# Tuning a nanobody against a UPF0033 domain protein

The target was a UPF0033 domain-containing protein from Bacillota.

Target sequence: MVDARGFSCPMPVVMTKKEIEKTKAAQLEVMVDNKVSVENITRFAQNIGYSVEVVKEGEDFKLKLKK

Starting nanobody, numbered sequentially along the chain: QVQLVESGGGMVQPGGSLRLSCAASGFTFSDSADSWVRRAPGKGPEWVSTIYDDIGFTSYAESVEGRFTISRDNAKNTLYLQMNSLKPEDTALYYCAKYRLLSERKFDVYWGQGTQVTVSS

Predicted complex (target, then binder):
Amino acid sequence: MVDARGFSCPMPVVMTKKEIEKTKAAQLEVMVDNKVSVENITRFAQNIGYSVEVVKEGEDFKLKLKK
Amino acid sequence: QVQLVESGGGMVQPGGSLRLSCAASGFTFSDSADSWVRRAPGKGPEWVSTIYDDIGFTSYAESVEGRFTISRDNAKNTLYLQMNSLKPEDTALYYCAKYRLLSERKFDVYWGQGTQVTVSS
Repeated sequence: MVDARGFSCPMPVVMTKKEIEKTKAAQLEVMVDNKVSVENITRFAQNIGYSVEVVKEGEDFKLKLKK
Repeated sequence: QVQLVESGGGMVQPGGSLRLSCAASGFTFSDSADSWVRRAPGKGPEWVSTIYDDIGFTSYAESVEGRFTISRDNAKNTLYLQMNSLKPEDTALYYCAKYRLLSERKFDVYWGQGTQVTVSS
């Protein structure tokens, strides 16, 4: 789980990348609060082999990354 | 200690091109992302582009996608921004920035002094 709410580019991608490197997880959830971060994390995750499901939770977004 | 120095700004006509450089010292690439951020007159900072060095991933703001290209030369420890098809709206002070995550939700950001880009006919 990465909570990147309150951060803007490039930090949500940086935080997600760091967690993936640390855990080597096949599944990861990421919380963000802006569409640019949704787009950037999605493109990043897909580039390294994850599928991405986006769930809107109020004003926030939850990204579910799965290999 | 991280130090960043931008160069390559100047005056150019609409449709023209410029290449910005940012020379860096005092850091390692493994813990950082490198960005270009611009500040137009009377406006706050606007994120332009980022390169994530260890995976080759790049991202761009919608307003510059297809026109700007971020790149990095590891041998020279230098970040670049190739700006093509420049528009008056691109007029701004351009900064390079380096972000380093310190903990779960804490990071440092390092800025250069900026290089001025002015696009006018």

All structures and outcomes described here were predicted by computer, and none was measured in an experiment.

## 1. A33M/R105F

Predicted binding was weaker with A33M/R105F than with the starting design, which remained the reference. In CDR3, Arg105 had hydrogen bonded to the backbone of target Asp3 and Arg5 while resting against target Phe7. In CDR1, Ala33 had grazed target Pro10 and Val14. The variant could not be placed reliably. Phenylalanine cannot make those hydrogen bonds, and methionine may have been too bulky, so either change could have been responsible.

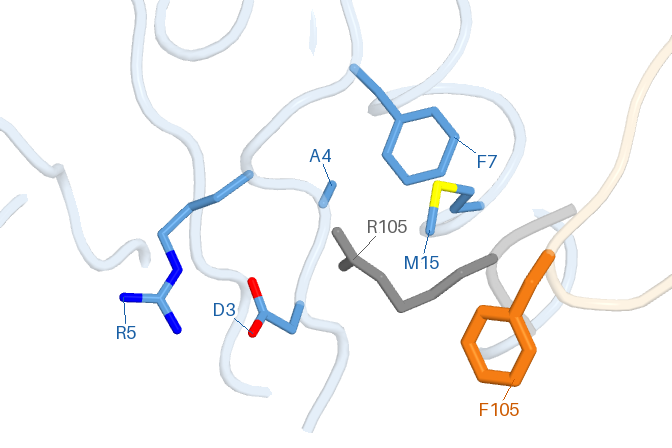
R105F near target Asp3, Arg5 and Phe7, with the old side chain gray, the new one orange and target residues blue. Here and below, any dashes link polar atoms that lie close in one sampled model; the description keeps to bonds found in a majority of the models.

## 2. F107I

F107I was predicted to be harmless but no improvement, so the reference stayed. Like the phenylalanine before it, this CDR3 isoleucine lay against target Phe7 and Met11, and binder Leu101 now reached that methionine too. The patch apparently accepted a nonpolar side chain without a ring.

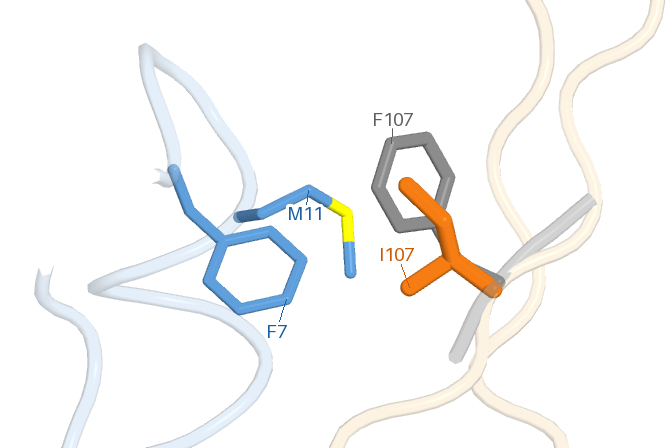
F107I beside target Phe7 and Met11.

## 3. S59K/Y99F

S59K/Y99F came out behind in the prediction and was dropped. Tyr99 in CDR3 had pressed against target Pro10 and Met11, while Ser59 in CDR2 had brushed target Asn40 and Arg43. No dependable pose emerged. Losing the tyrosine hydroxyl may have hurt, as may placing a positive lysine near the target's arginine.

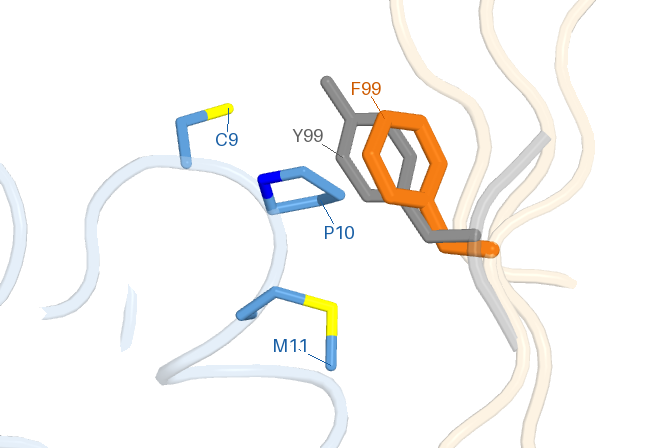
Y99F next to target Cys9, Pro10 and Met11.

## 4. D54N/Y99E

D54N/Y99E was predicted to weaken binding greatly. Asp54 in CDR2 had formed a salt bridge with target Lys17, although it also sat near the negative target Glu21. Asparagine removed its charge, while glutamate put a charge where Tyr99 had met the nonpolar target Pro10 and Met11. Burying a charge is usually costly, but without a trustworthy pose the cause remained uncertain.

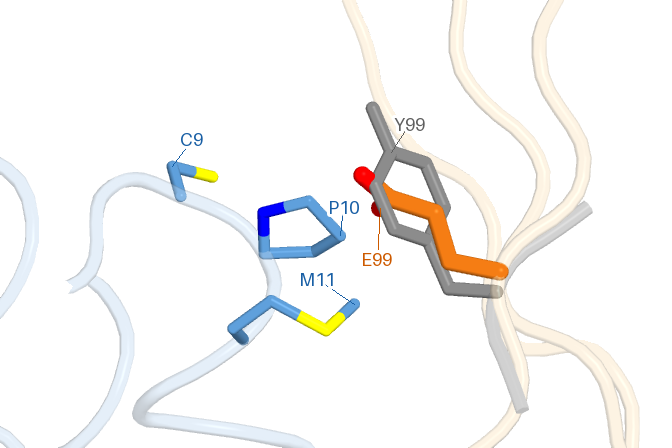
Y99E with target Cys9, Pro10 and Met11.

## 5. I55D/F107Y

I55D/F107Y was computed to be favorable and became the reference. Tyr107 preserved the contacts with target Phe7 and Met11. In CDR2, Ile55 had leaned on target Lys17 and Phe44, whereas Asp55 only skimmed target Phe44 and Ile48. Elsewhere, the binder's framework residue Glu65 gained a salt bridge with target Arg43. That may have helped, since the contacts at the changed positions offered no clear explanation.

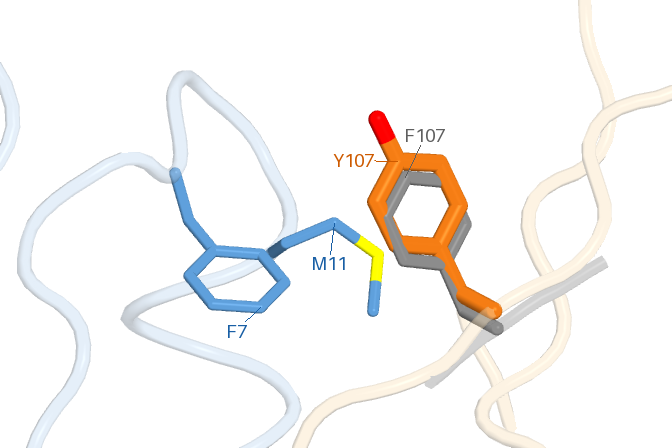
F107Y alongside target Phe7 and Met11.

## 6. D54K/R105L

D54K/R105L was predicted to be harmful and was set aside. Position 54 lost its salt bridge with target Lys17 and found no lasting partner. Leu105 still touched target Phe7, but lacked the arginine's hydrogen bonds to the target backbone and its salt bridge with target Asp3. Binder Ala33 also slipped off target Pro10. The missing polar contacts were a plausible cause, with each change's share unknown.

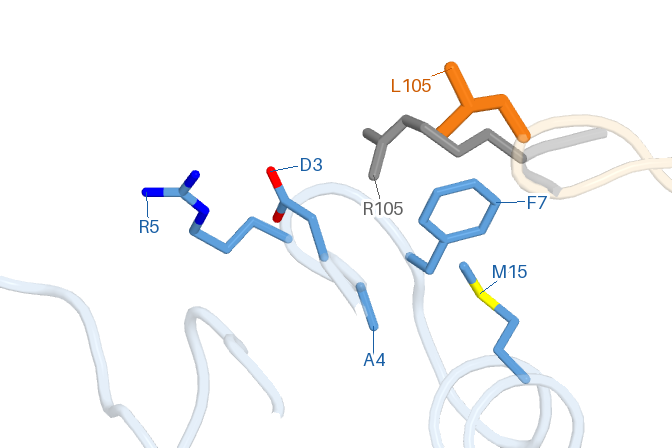
R105L near target Asp3, Arg5 and Phe7.

## 7. D53P/L101M

Predicted binding was stronger with D53P/L101M, and both changes were carried forward. Asp53 in CDR2 had made no stable contact, and proline only just reached target Lys17. In CDR3, Met101 covered target Met11, Met15 and Lys18, much as leucine had.

The salt bridge to target Lys17 passed from binder Asp54 to Asp55, and binder Glu104 gained one with target Lys22. Proline restricts the backbone and may have settled CDR2 into a useful shape, though methionine could also have contributed.

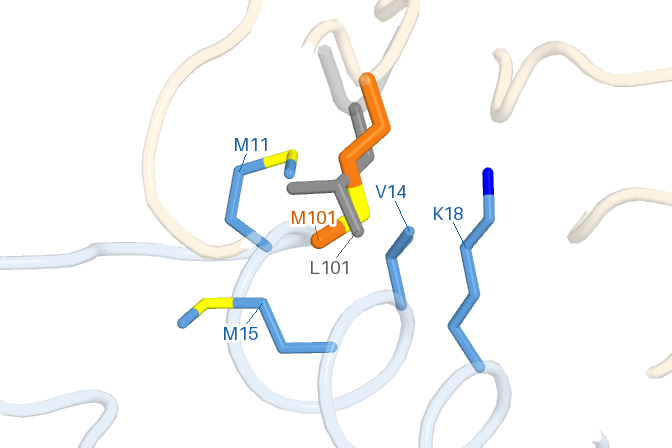
L101M among target Met11, Val14, Met15 and Lys18.

## 8. S35A/Y52T

S35A/Y52T came out far behind in the prediction. Tyr52 in CDR2 had spread across target Pro10, Val13 and Val14, a nonpolar helix surface. The smaller threonine left that surface and touched target Lys17 instead. In CDR1, Ala35 lost serine's faint contact with target Pro10. Binder Pro53 and Asp55 made new contacts with target Lys17, but these did not compensate. Uncovering the helix was the likelier problem.

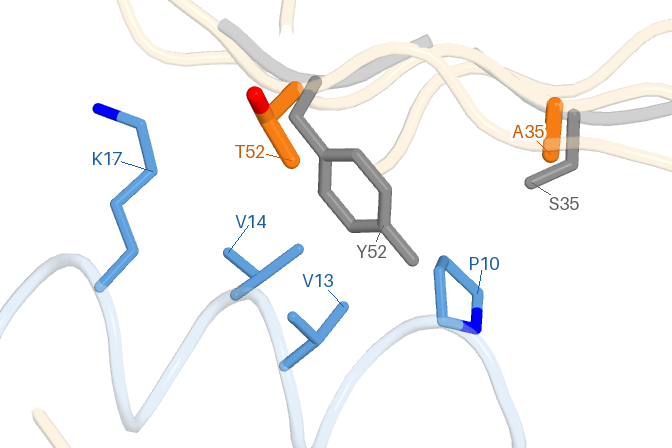
Y52T and S35A with target Pro10, Val13, Val14 and Lys17.

## 9. Y52L

Y52L left predicted binding about the same and was not adopted. Leucine held on to target Val13 and traded target Pro10 and Val14 for Lys17 and Phe44. The salt bridge to that lysine returned to binder Asp54, and binder Phe57 lost touch with target Asn47. A sizable hydrophobic side chain thus seemed sufficient at position 52, even with a shifted footprint.

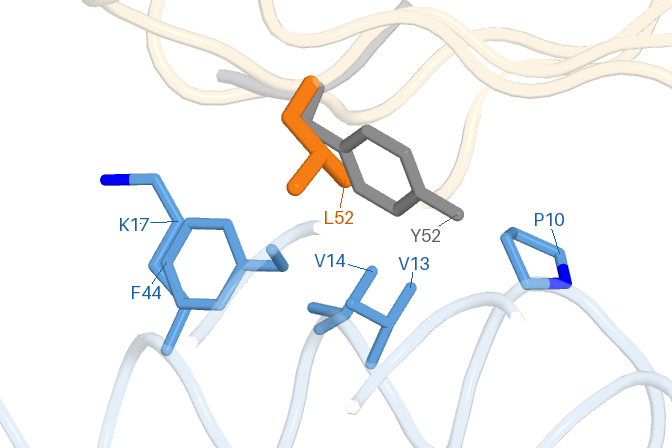
Y52L amid target Pro10, Val13, Val14, Lys17 and Phe44.

## 10. D54F/Y99F

D54F/Y99F was computed to be strongly unfavorable. Phe99 retained the contacts with target Pro10 and Met11, and Phe54 settled against target Val13, Lys17 and Phe44. However, binder Asp55 lost its salt bridge with target Lys17, and binder Phe57 left target Asn47. The lost bridge or the missing tyrosine hydroxyl may have outweighed the added hydrophobic contact.

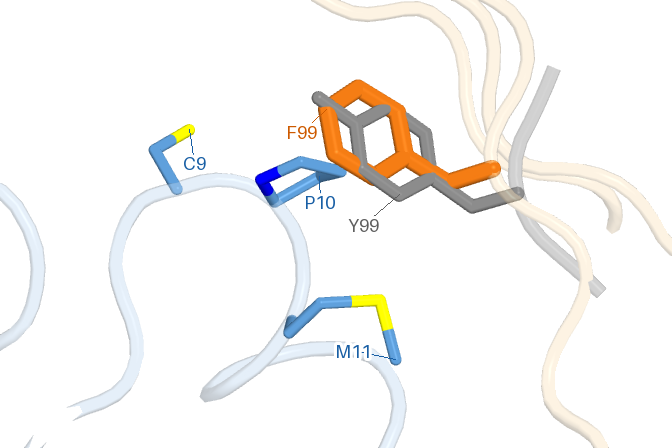
Y99F beside target Cys9, Pro10 and Met11.

## 11. S59Y/Y107M

With S59Y/Y107M, predicted binding was much weaker. The nanobody adopted a different pose: Ser59 had been at the edge of target Asn40, but Tyr59 lay against target Lys17 and Lys18. Met107 still met target Phe7 and Met11. Since position 107 had already tolerated isoleucine, the added bulk at 59 was the stronger suspect.

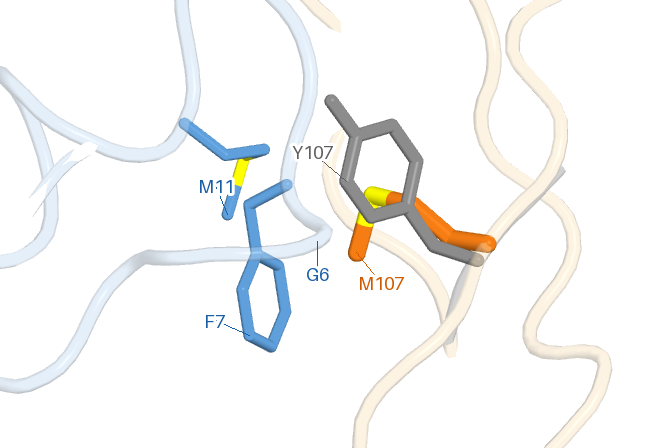
Y107M near target Gly6, Phe7 and Met11, with the old binder laid onto the new pose.

## 12. G56D/F57H

The CDR2 pair G56D/F57H was predicted to be helpful and became the reference. Phe57 had contacted target Arg43, Phe44 and Asn47. Histidine gave up the arginine, stayed against the phenylalanine and hydrogen bonded to the asparagine. A polar ring may have suited this partly polar surface. Asp56 had no consistent target partner, although replacing a flexible glycine could have influenced the loop.

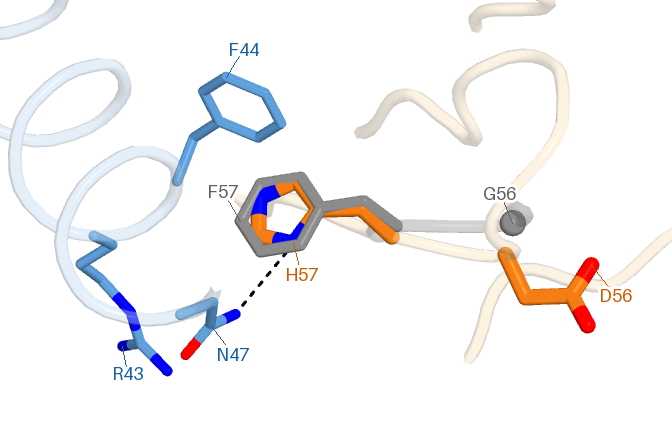
F57H and G56D with target Arg43, Phe44 and Asn47.

## 13. D54K

On its own, D54K was predicted to strengthen binding, and it was kept. Asp54 had sat near the like charge of target Glu21, and lysine turned that repulsion into a salt bridge, the probable source of the gain. Binder Asp56 took over from Asp55 in pairing with target Lys17, though it now lay near Glu21 itself, and binder Pro53 nestled against Lys17.

The same change had found no partner in variant 6. There it came with R105L and preceded the changes at 53, 56 and 57, so context probably mattered.

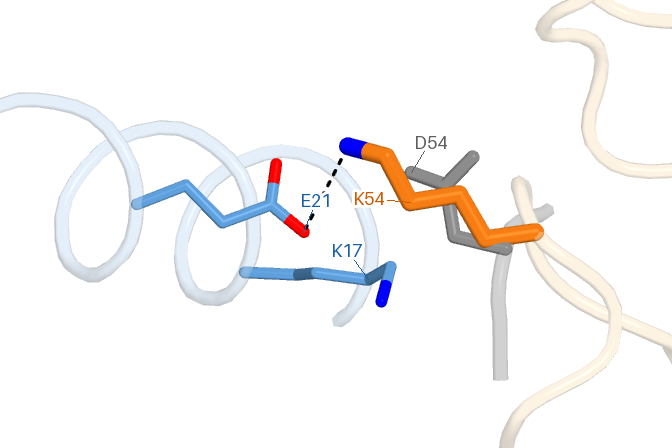
D54K beside target Lys17 and Glu21.

## 14. P53D/D108K

P53D/D108K fell behind the reference in the prediction. Asp53 kept a backbone hydrogen bond to target Lys17 but lost proline's close fit against it. That lysine's salt bridge moved from binder Asp56 back to Asp55, and binder Met101 shifted from target Met15 to Val14. Position 108 in CDR3 had no persistent contact before or after, which pointed toward the loss of proline without proving it.

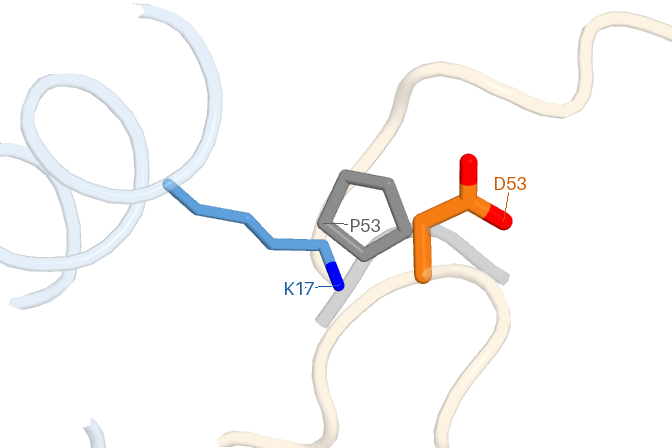
P53D next to target Lys17.

## 15. P53D/H57F

Restoring two starting residues with P53D/H57F was predicted to be very harmful. Asp53 again kept only the backbone hydrogen bond to target Lys17, whose salt bridge again moved to binder Asp55. Phe57 touched target Arg43, Phe44 and Asn47, whereas His57 in this reference touched just Phe44. The broader contact did not rescue the variant, suggesting that the arrangement of CDR2 mattered more.

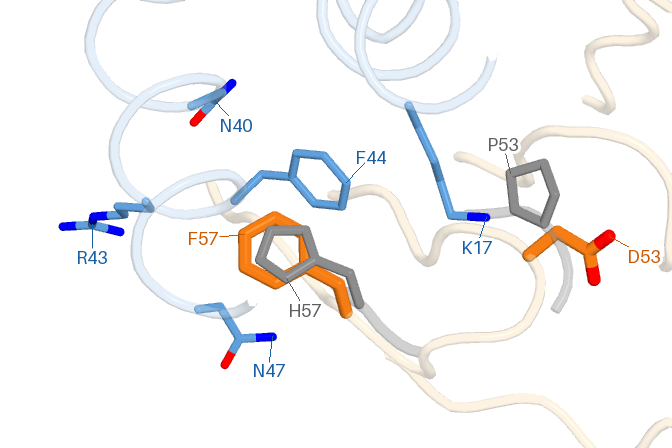
H57F and P53D with target Lys17, Arg43, Phe44 and Asn47.

## 16. A33Y/H57N

A33Y/H57N was computed to be highly unfavorable, and the variant had no convincing position on the target. Ala33 had sat just within reach of target Pro10 and Val14, where a tyrosine may not have fitted. Asparagine also removed the ring that His57 had laid against target Phe44. The two effects could not be separated.

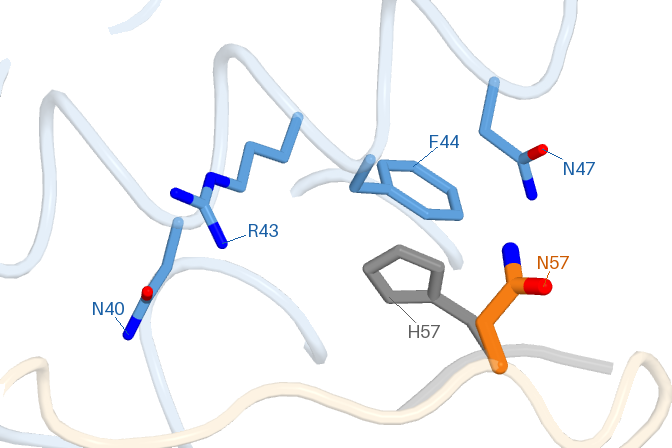
H57N near target Arg43, Phe44 and Asn47, with the variant laid onto the earlier design's pose.

## 17. S35R

The single change S35R made predicted binding far weaker. Ser35 had only lightly touched target Pro10, and with arginine there the complex could not be modelled with confidence. A long, charged side chain probably could not be accommodated so close to the nonpolar center of the interface. A faint contact did not necessarily mean spare room.

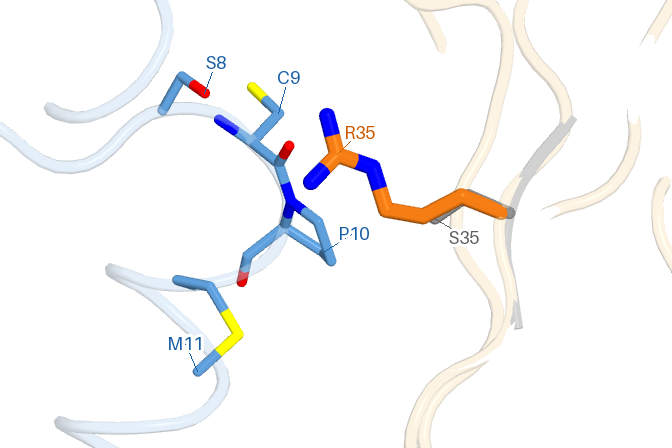
S35R near target Cys9, Pro10 and Met11, with the variant superimposed on the earlier design's pose.

## 18. Y99F/Y107H

Y99F/Y107H was predicted to weaken binding sharply and gave no reliable pose. Both tyrosines had bordered target Met11, with Tyr99 also on target Pro10 and Tyr107 on target Phe7. Histidine may have been too polar for that patch, or the hydroxyl of Tyr99 may have had a role that the contacts did not reveal.

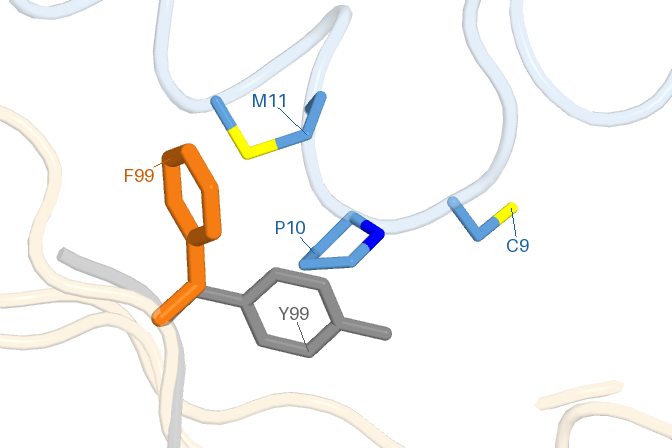
Y99F by target Cys9, Pro10 and Met11, with the variant overlaid on the earlier design's pose.

## The resulting design

Variant 13 was the best overall, carrying D53P/D54K/I55D/G56D/F57H/L101M/F107Y. It came out far ahead of the start in the prediction, with a confidently modelled interface.

Its sequence: QVQLVESGGGMVQPGGSLRLSCAASGFTFSDSADSWVRRAPGKGPEWVSTIYPKDDHTSYAESVEGRFTISRDNAKNTLYLQMNSLKPEDTALYYCAKYRMLSERKYDVYWGQGTQVTVSS

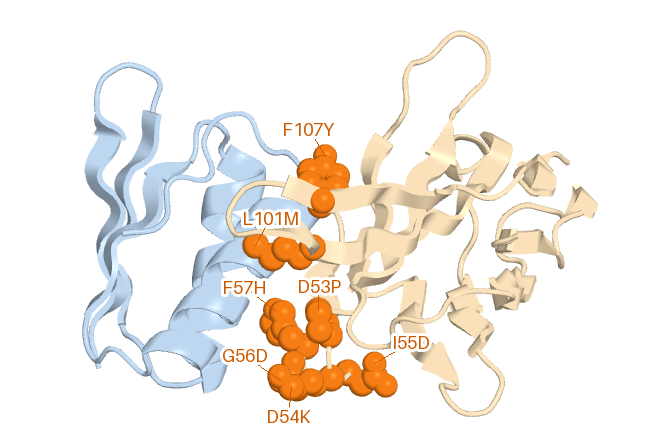
The whole final complex, with the target pale blue, the binder pale orange and side chains that differ from the start as orange spheres.

## What this target wants from a binder

The predictions favored hydrophobic cover for the target surface from Phe7 to Met15, supplied by binder Trp47, Thr50, Tyr52, Tyr99, Met101 and Tyr107. Leucine was tolerated at 52 and isoleucine at 107. Tyr99 looked worth preserving, as did Arg105, which hydrogen bonded to the backbone of target Asp3. Every variant replacing either fell behind, although neither was changed alone.

Around that core, the predictions favored complementary charges: binder Lys54 with target Glu21, binder Asp56 with target Lys17, binder Glu65 with target Arg43, and binder Glu104 with target Lys22. Of these, only Lys54 was tested by itself. The preferred CDR2 also had proline at 53 against target Lys17 and histidine at 57 against target Phe44.

The predictions argued against large side chains at binder positions 33, 35 and 59, with the clearest evidence at 35. They also disfavored variants that put a small polar residue at 52 or a charge at 99, both facing the target's nonpolar helix surface.